# Designing a minibinder against a BPSL0067 family protein

The site on this Burkholderiales BPSL0067 family protein poses a mixed chemical problem. It consists mostly of loops, where arginines, acids and small polar side chains surround a few aromatic rings, and a helical binder of 64 residues has to accommodate them all. All structures and binding outcomes here are computed, not measured.

Target sequence: MSHIYARAAELDGEPLQGDGECVALVKTHTKVGATSGWRPEKTVKGDSTIRPGTVIATFENERYPNRSYGNHAAFYLGQDSKGIYVVEQWRSLRKVKKRHIPFRGKDRNGRYIDPSNNADAFSVVR

Starting binder: EFDFLDEMSDEELVDFFDHNFHQAMDGDDDPNAAAKRREFRRMLRYLARRHPEAFRAFLRRLLQ

Names such as Y69 always denote target residues, and binder residues are given by position. Each candidate is compared with the parent sequence, the best design up to that point.

Candidate 1. The changes are F to L at position 4, E to M at position 7 and F to Y at position 16. Both phenylalanines pack against Y69, the second also against D114, and the glutamate pairs with R108 near the like-charged D107. This binder is predicted to stick far worse than the parent sequence. No reliable pose emerges. Disturbed packing around Y69 is a plausible cause, but the changes cannot be separated.

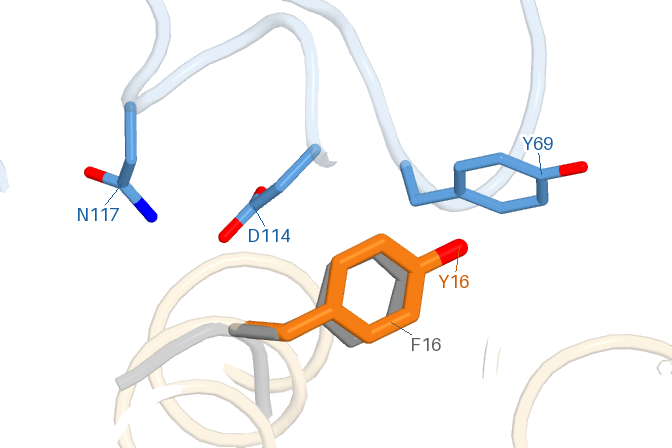
F to Y at position 16, laid onto the parent's pose near Y69, D114 and N117, with the old side chain gray, the new one orange and target residues blue. In every panel, a dashed line is a polar contact in that particular model; the text counts only contacts that most of the models share.

Candidate 2. This combines E to K at position 7, D to S at position 26 and F to K at position 40. The acids pair with R108 and R91 respectively, and the ring rests on S68. Predicted affinity sinks below the parent's, and the model cannot place the binder confidently. Trading two salt bridges for added positive charge may suit these arginines poorly.

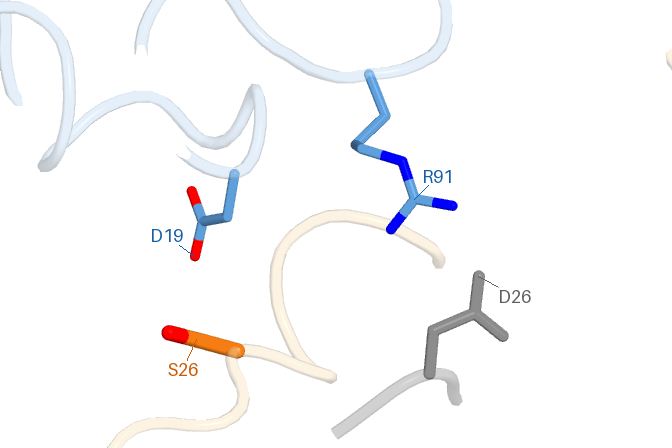
D to S at position 26, laid onto the parent's pose near the target's D19 and R91.

Candidate 3. The only change is E to R at position 39, where the glutamate pairs with R67 and hydrogen-bonds to the side chain and backbone of S68. With arginine present, the predicted hold loosens sharply, leaving no dependable pose. Arginine probably cannot accept those hydrogen bonds, and it brings a like charge toward R67.

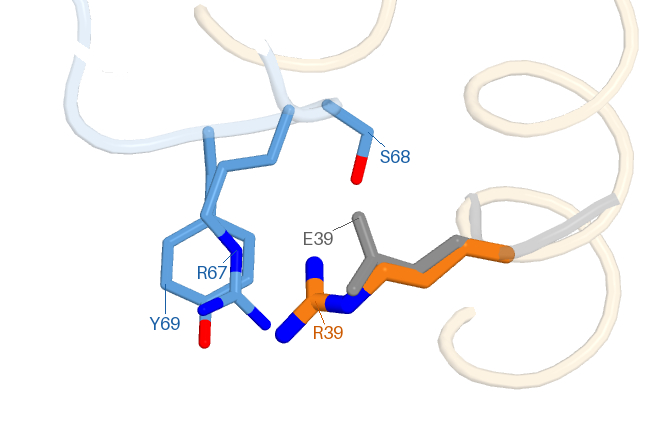
E to R at position 39, laid onto the parent's pose near R67, S68 and Y69.

Candidate 4. The changes are D to F at position 15, which only grazes N117, and A to R at position 35, which has no stable contact. This binder is predicted to stick better and becomes the parent sequence. The ring packs against W90, R99 and N117, while the arginine hydrogen-bonds to the N66 backbone. Both reach previously little-used surface, so either could be responsible.

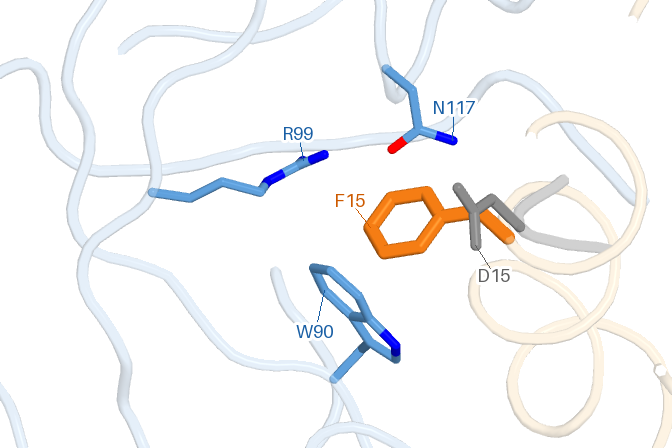
D to F at position 15, with W90, R99 and N117.

Candidate 5. The change is H to Q at position 19. The histidine hydrogen-bonds to H72 and N117 and packs against H72, W90 and S116. Computed affinity rises above the parent's, and the change is carried forward. Glutamine keeps only the W90 packing and the N117 bond. The contacts do not explain the gain, though a flexible amide may fit more comfortably than a rigid ring.

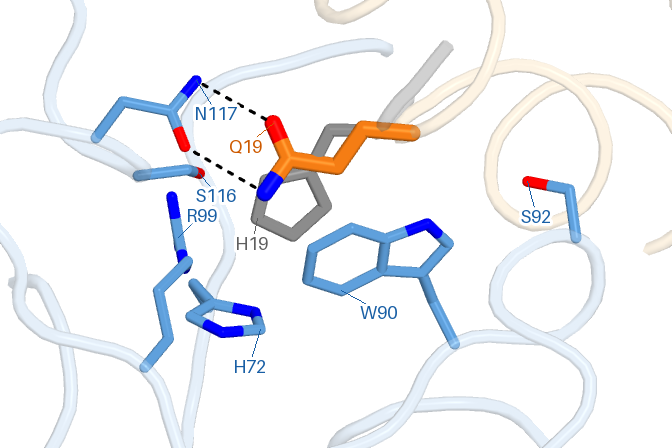
H to Q at position 19, among H72, W90, S92, R99, S116 and N117.

Candidate 6. Here Q to R at position 23 accompanies R to M at position 41. The glutamine has a backbone hydrogen bond with E21, and position 41 has no lasting contact. The predicted hold tightens, and both changes are kept. The new arginine pairs with E21, packs against it and C22, and hydrogen-bonds to N71. That network is the likelier cause, since the methionine stays off the target, but neither change is tested alone.

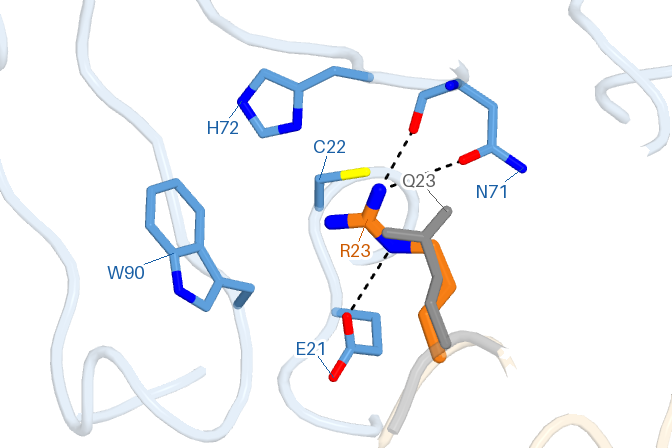
Q to R at position 23, with E21, C22, N71, H72 and W90.

Candidate 7. The changes are D to A at position 3, H to L at position 22 and G to N at position 27. Only the histidine has a regular contact, against R91. This binder is expected to stick about as well as the parent sequence, which stays. Leucine packs against R91 and S92 and makes a backbone hydrogen bond with R91, while position 23 loses its E21 salt bridge and other contacts. Gains and losses may cancel.

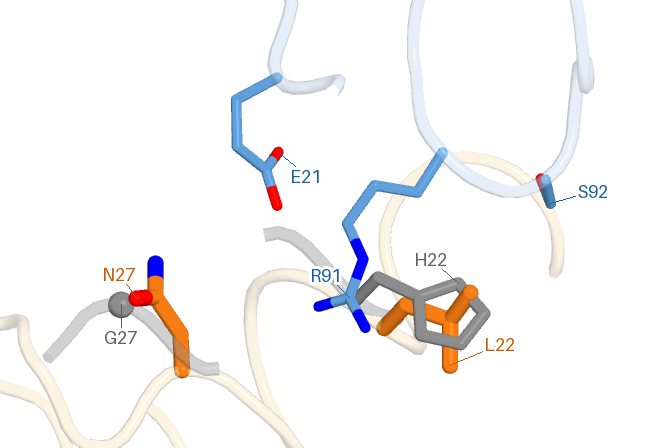
H to L at position 22 and G to N at position 27, with E21, R91 and S92.

Candidate 8. This pairs Q to I at position 19 with R to L at position 23. The old residues hydrogen-bond to N117 and N71 respectively, and the arginine also pairs with E21. Predicted affinity sinks far below the parent's, with no trustworthy pose. Neither new side chain can hydrogen-bond, so polar partners are probably left unsatisfied.

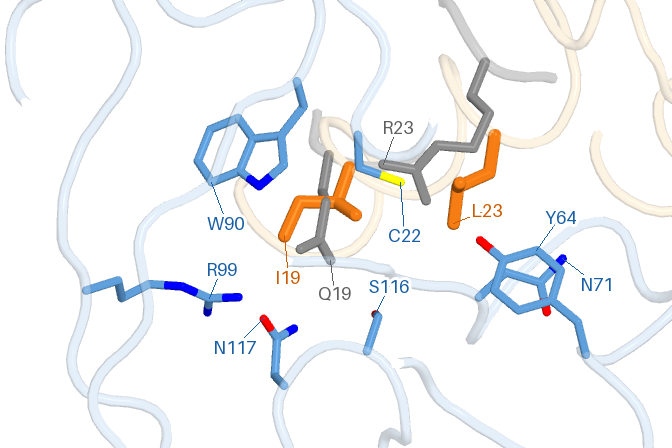
R to L at position 23 and Q to I at position 19, with C22, Y64, N71, W90, R99, S116 and N117.

Candidate 9. The changes are D to G at position 18, which hydrogen-bonds to S92, and R to E at position 35, which hydrogen-bonds to N66. The modelled hold loosens greatly, and no convincing pose remains. Glycine may destabilize the helix as well as removing a bonding group, and glutamate cannot donate to a backbone carbonyl. Either could account for the loss.

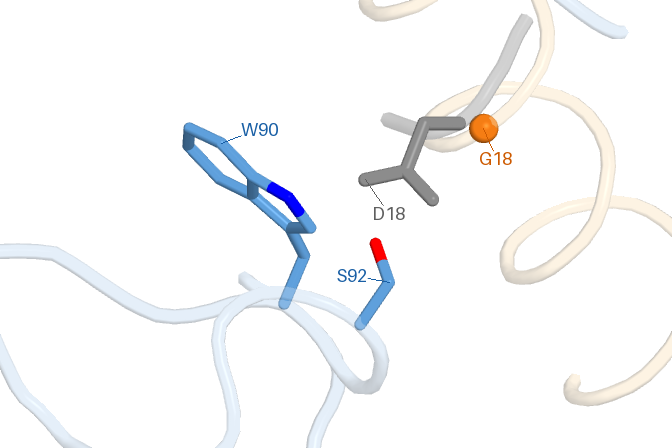
D to G at position 18, laid onto the parent's pose near W90 and S92.

Candidate 10. H to L at position 22 now appears alone, replacing the ring that lies against R91. This binder is predicted to stick far worse than the parent sequence. Leucine still touches R91, but position 18 loses its backbone bond with S92, and positions 23 and 24 lose packing. Candidate 7's other changes apparently offset this cost, though the contacts do not show how.

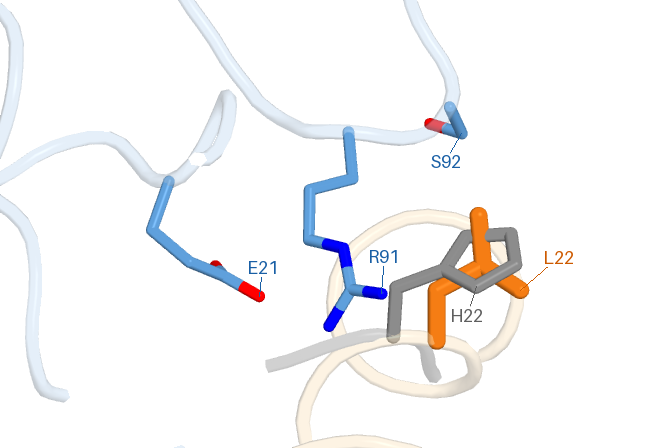
H to L at position 22, with E21, R91 and S92.

Candidate 11. The changes are Q to H at position 19, A to V at position 24 and F to M at position 40. The glutamine contacts W90 and N117, and the other two rest on S68. Computed affinity falls below the parent's. Histidine regains its earlier contacts, valine stays on S68, methionine only brushes it, and position 23 loses its salt bridge. Given candidate 5, histidine is the likeliest cause.

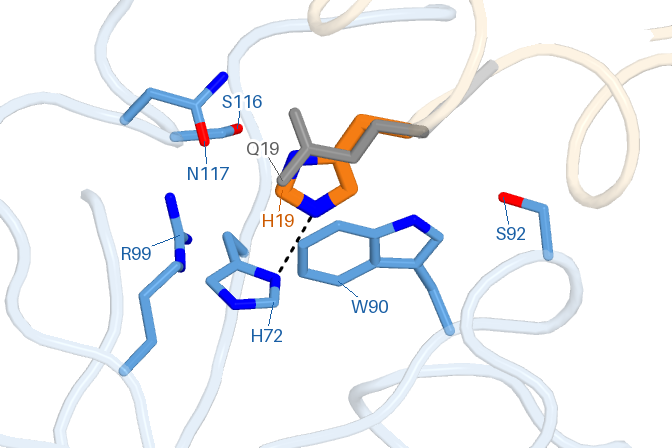
Q to H at position 19, among H72, W90, S92, R99, S116 and N117.

Candidate 12. The change is H to E at position 22, again removing the ring from R91. With glutamate present, the predicted hold loosens. The acid packs against S92 instead of pairing with R91, and the binder shifts. Salt bridges form elsewhere, to R111 and R94, but position 15 leaves W90 and position 18 loses its S92 bonds. The new charge pairs apparently do not compensate.

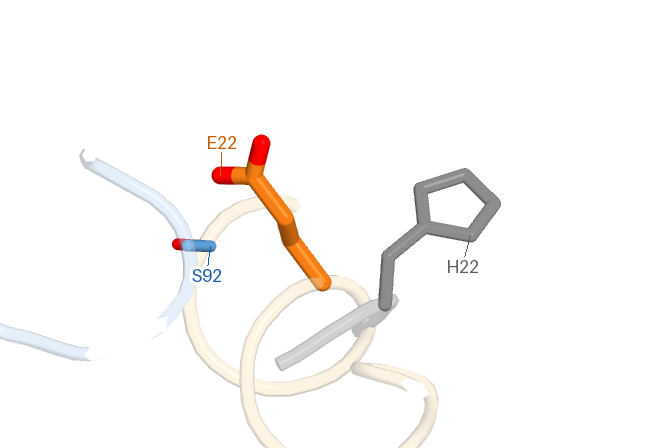
H to E at position 22 near S92, with the old binder laid onto the new pose.

Candidate 13. This combines N to D at position 32, which packs against N66, with F to M at position 40, which rests on S68. The binder is predicted to stick about as well as the parent sequence, and neither change is adopted. Aspartate gains a hydrogen bond to N66 as position 35 loses one, perhaps an even trade. Methionine makes only slight contact with S68.

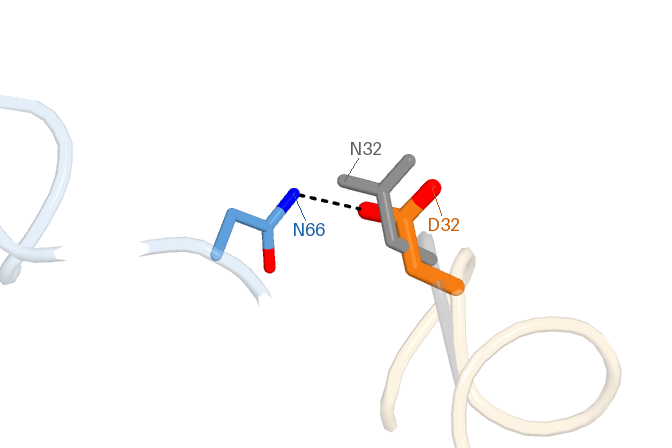
N to D at position 32, with N66.

Candidate 14. The changes are Q to H at position 19, H to A at position 22 and F to M at position 40. The old residues contact W90 and N117, R91, and S68 respectively. Predicted affinity sinks far below the parent's, although all these contacts persist. Alanine offers R91 much less surface, which may add to the cost of histidine at position 19.

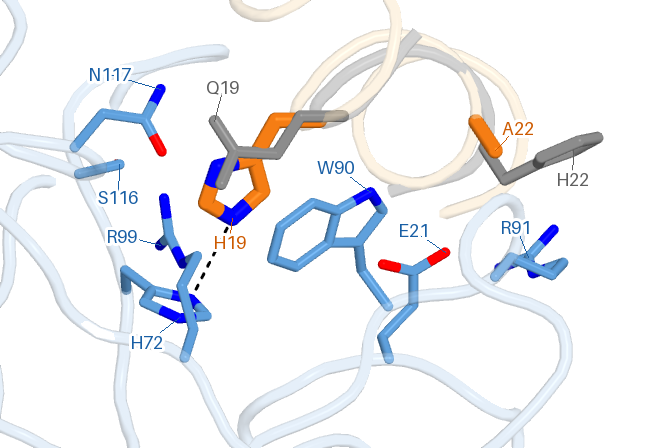
Q to H at position 19 and H to A at position 22, with E21, H72, W90, R91, R99, S116 and N117.

Candidate 15. The changes are E to I at position 7, A to V at position 24 and F to M at position 40. The glutamate has no stable contact in this parent, and the other two rest on S68. The predicted hold tightens, and all three are carried forward. Isoleucine packs against I113, valine stays on S68, and methionine scarcely reaches it. The new hydrophobic contact is a plausible cause, though it is not isolated.

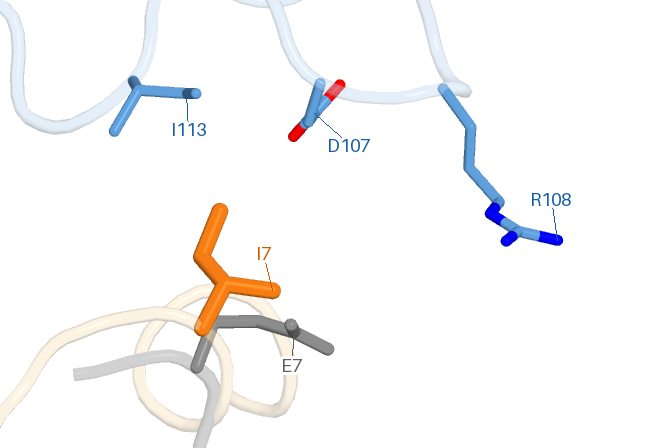
E to I at position 7, with D107, R108 and I113.

Candidate 16. The change is F to Y at position 15, whose ring packs against W90, R99 and N117. This binder is predicted to stick far worse than the parent sequence. Tyrosine keeps all three contacts, while position 22 loses its packing on R91. The added hydroxyl may be crowded or poorly solvated, but the contacts hardly explain so large a loss.

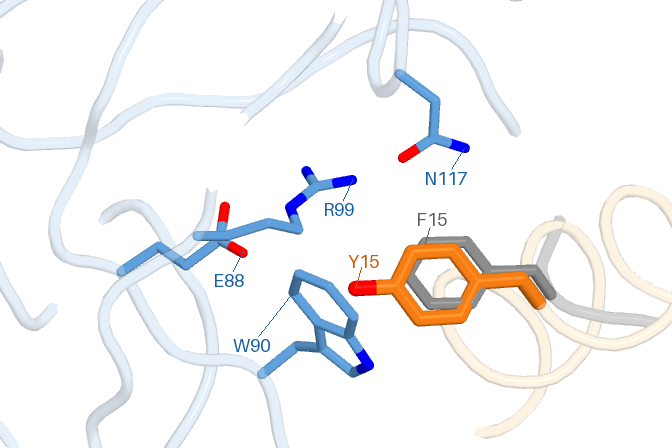
F to Y at position 15, with E88, W90, R99 and N117.

The best design overall is candidate 15, which carries the changes from candidates 4, 5 and 6 as well as its own. Its interface is modelled with confidence, and it is predicted to bind far better than the starting binder.

Final binder: EFDFLDIMSDEELVFFFDQNFHRVMDGDDDPNAARKRREMMRMLRYLARRHPEAFRAFLRRLLQ

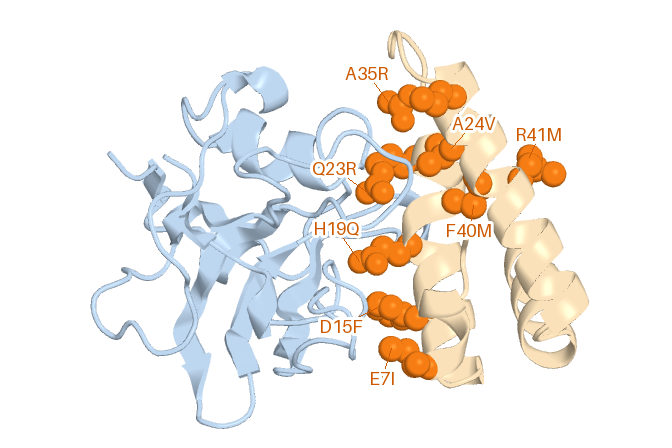
The final complex, with the target pale blue, the binder pale orange and side chains that differ from the start as orange spheres.

The predictions favor hydrophobic packing interspersed with specific polar contacts. Single changes give the firmest evidence: phenylalanine over tyrosine at position 15 and glutamine over histidine at 19, both against W90; histidine at 22 against R91; and glutamate at 39 beside S68. Grouped changes suggest arginine at 23 for E21 and N71, arginine at 35 for N66, aspartate at 18 for S92 and isoleucine at 7 for I113. Phenylalanines at 4 and 16 and methionine at 43 cover Y69 in the final model.

The predictions disfavor a hydroxyl on the ring at position 15, charge reversal at 39, replacing histidine alone with leucine or glutamate at 22, and making 19 and 23 both aliphatic. Additional contacts do not by themselves signal tighter predicted binding at this site.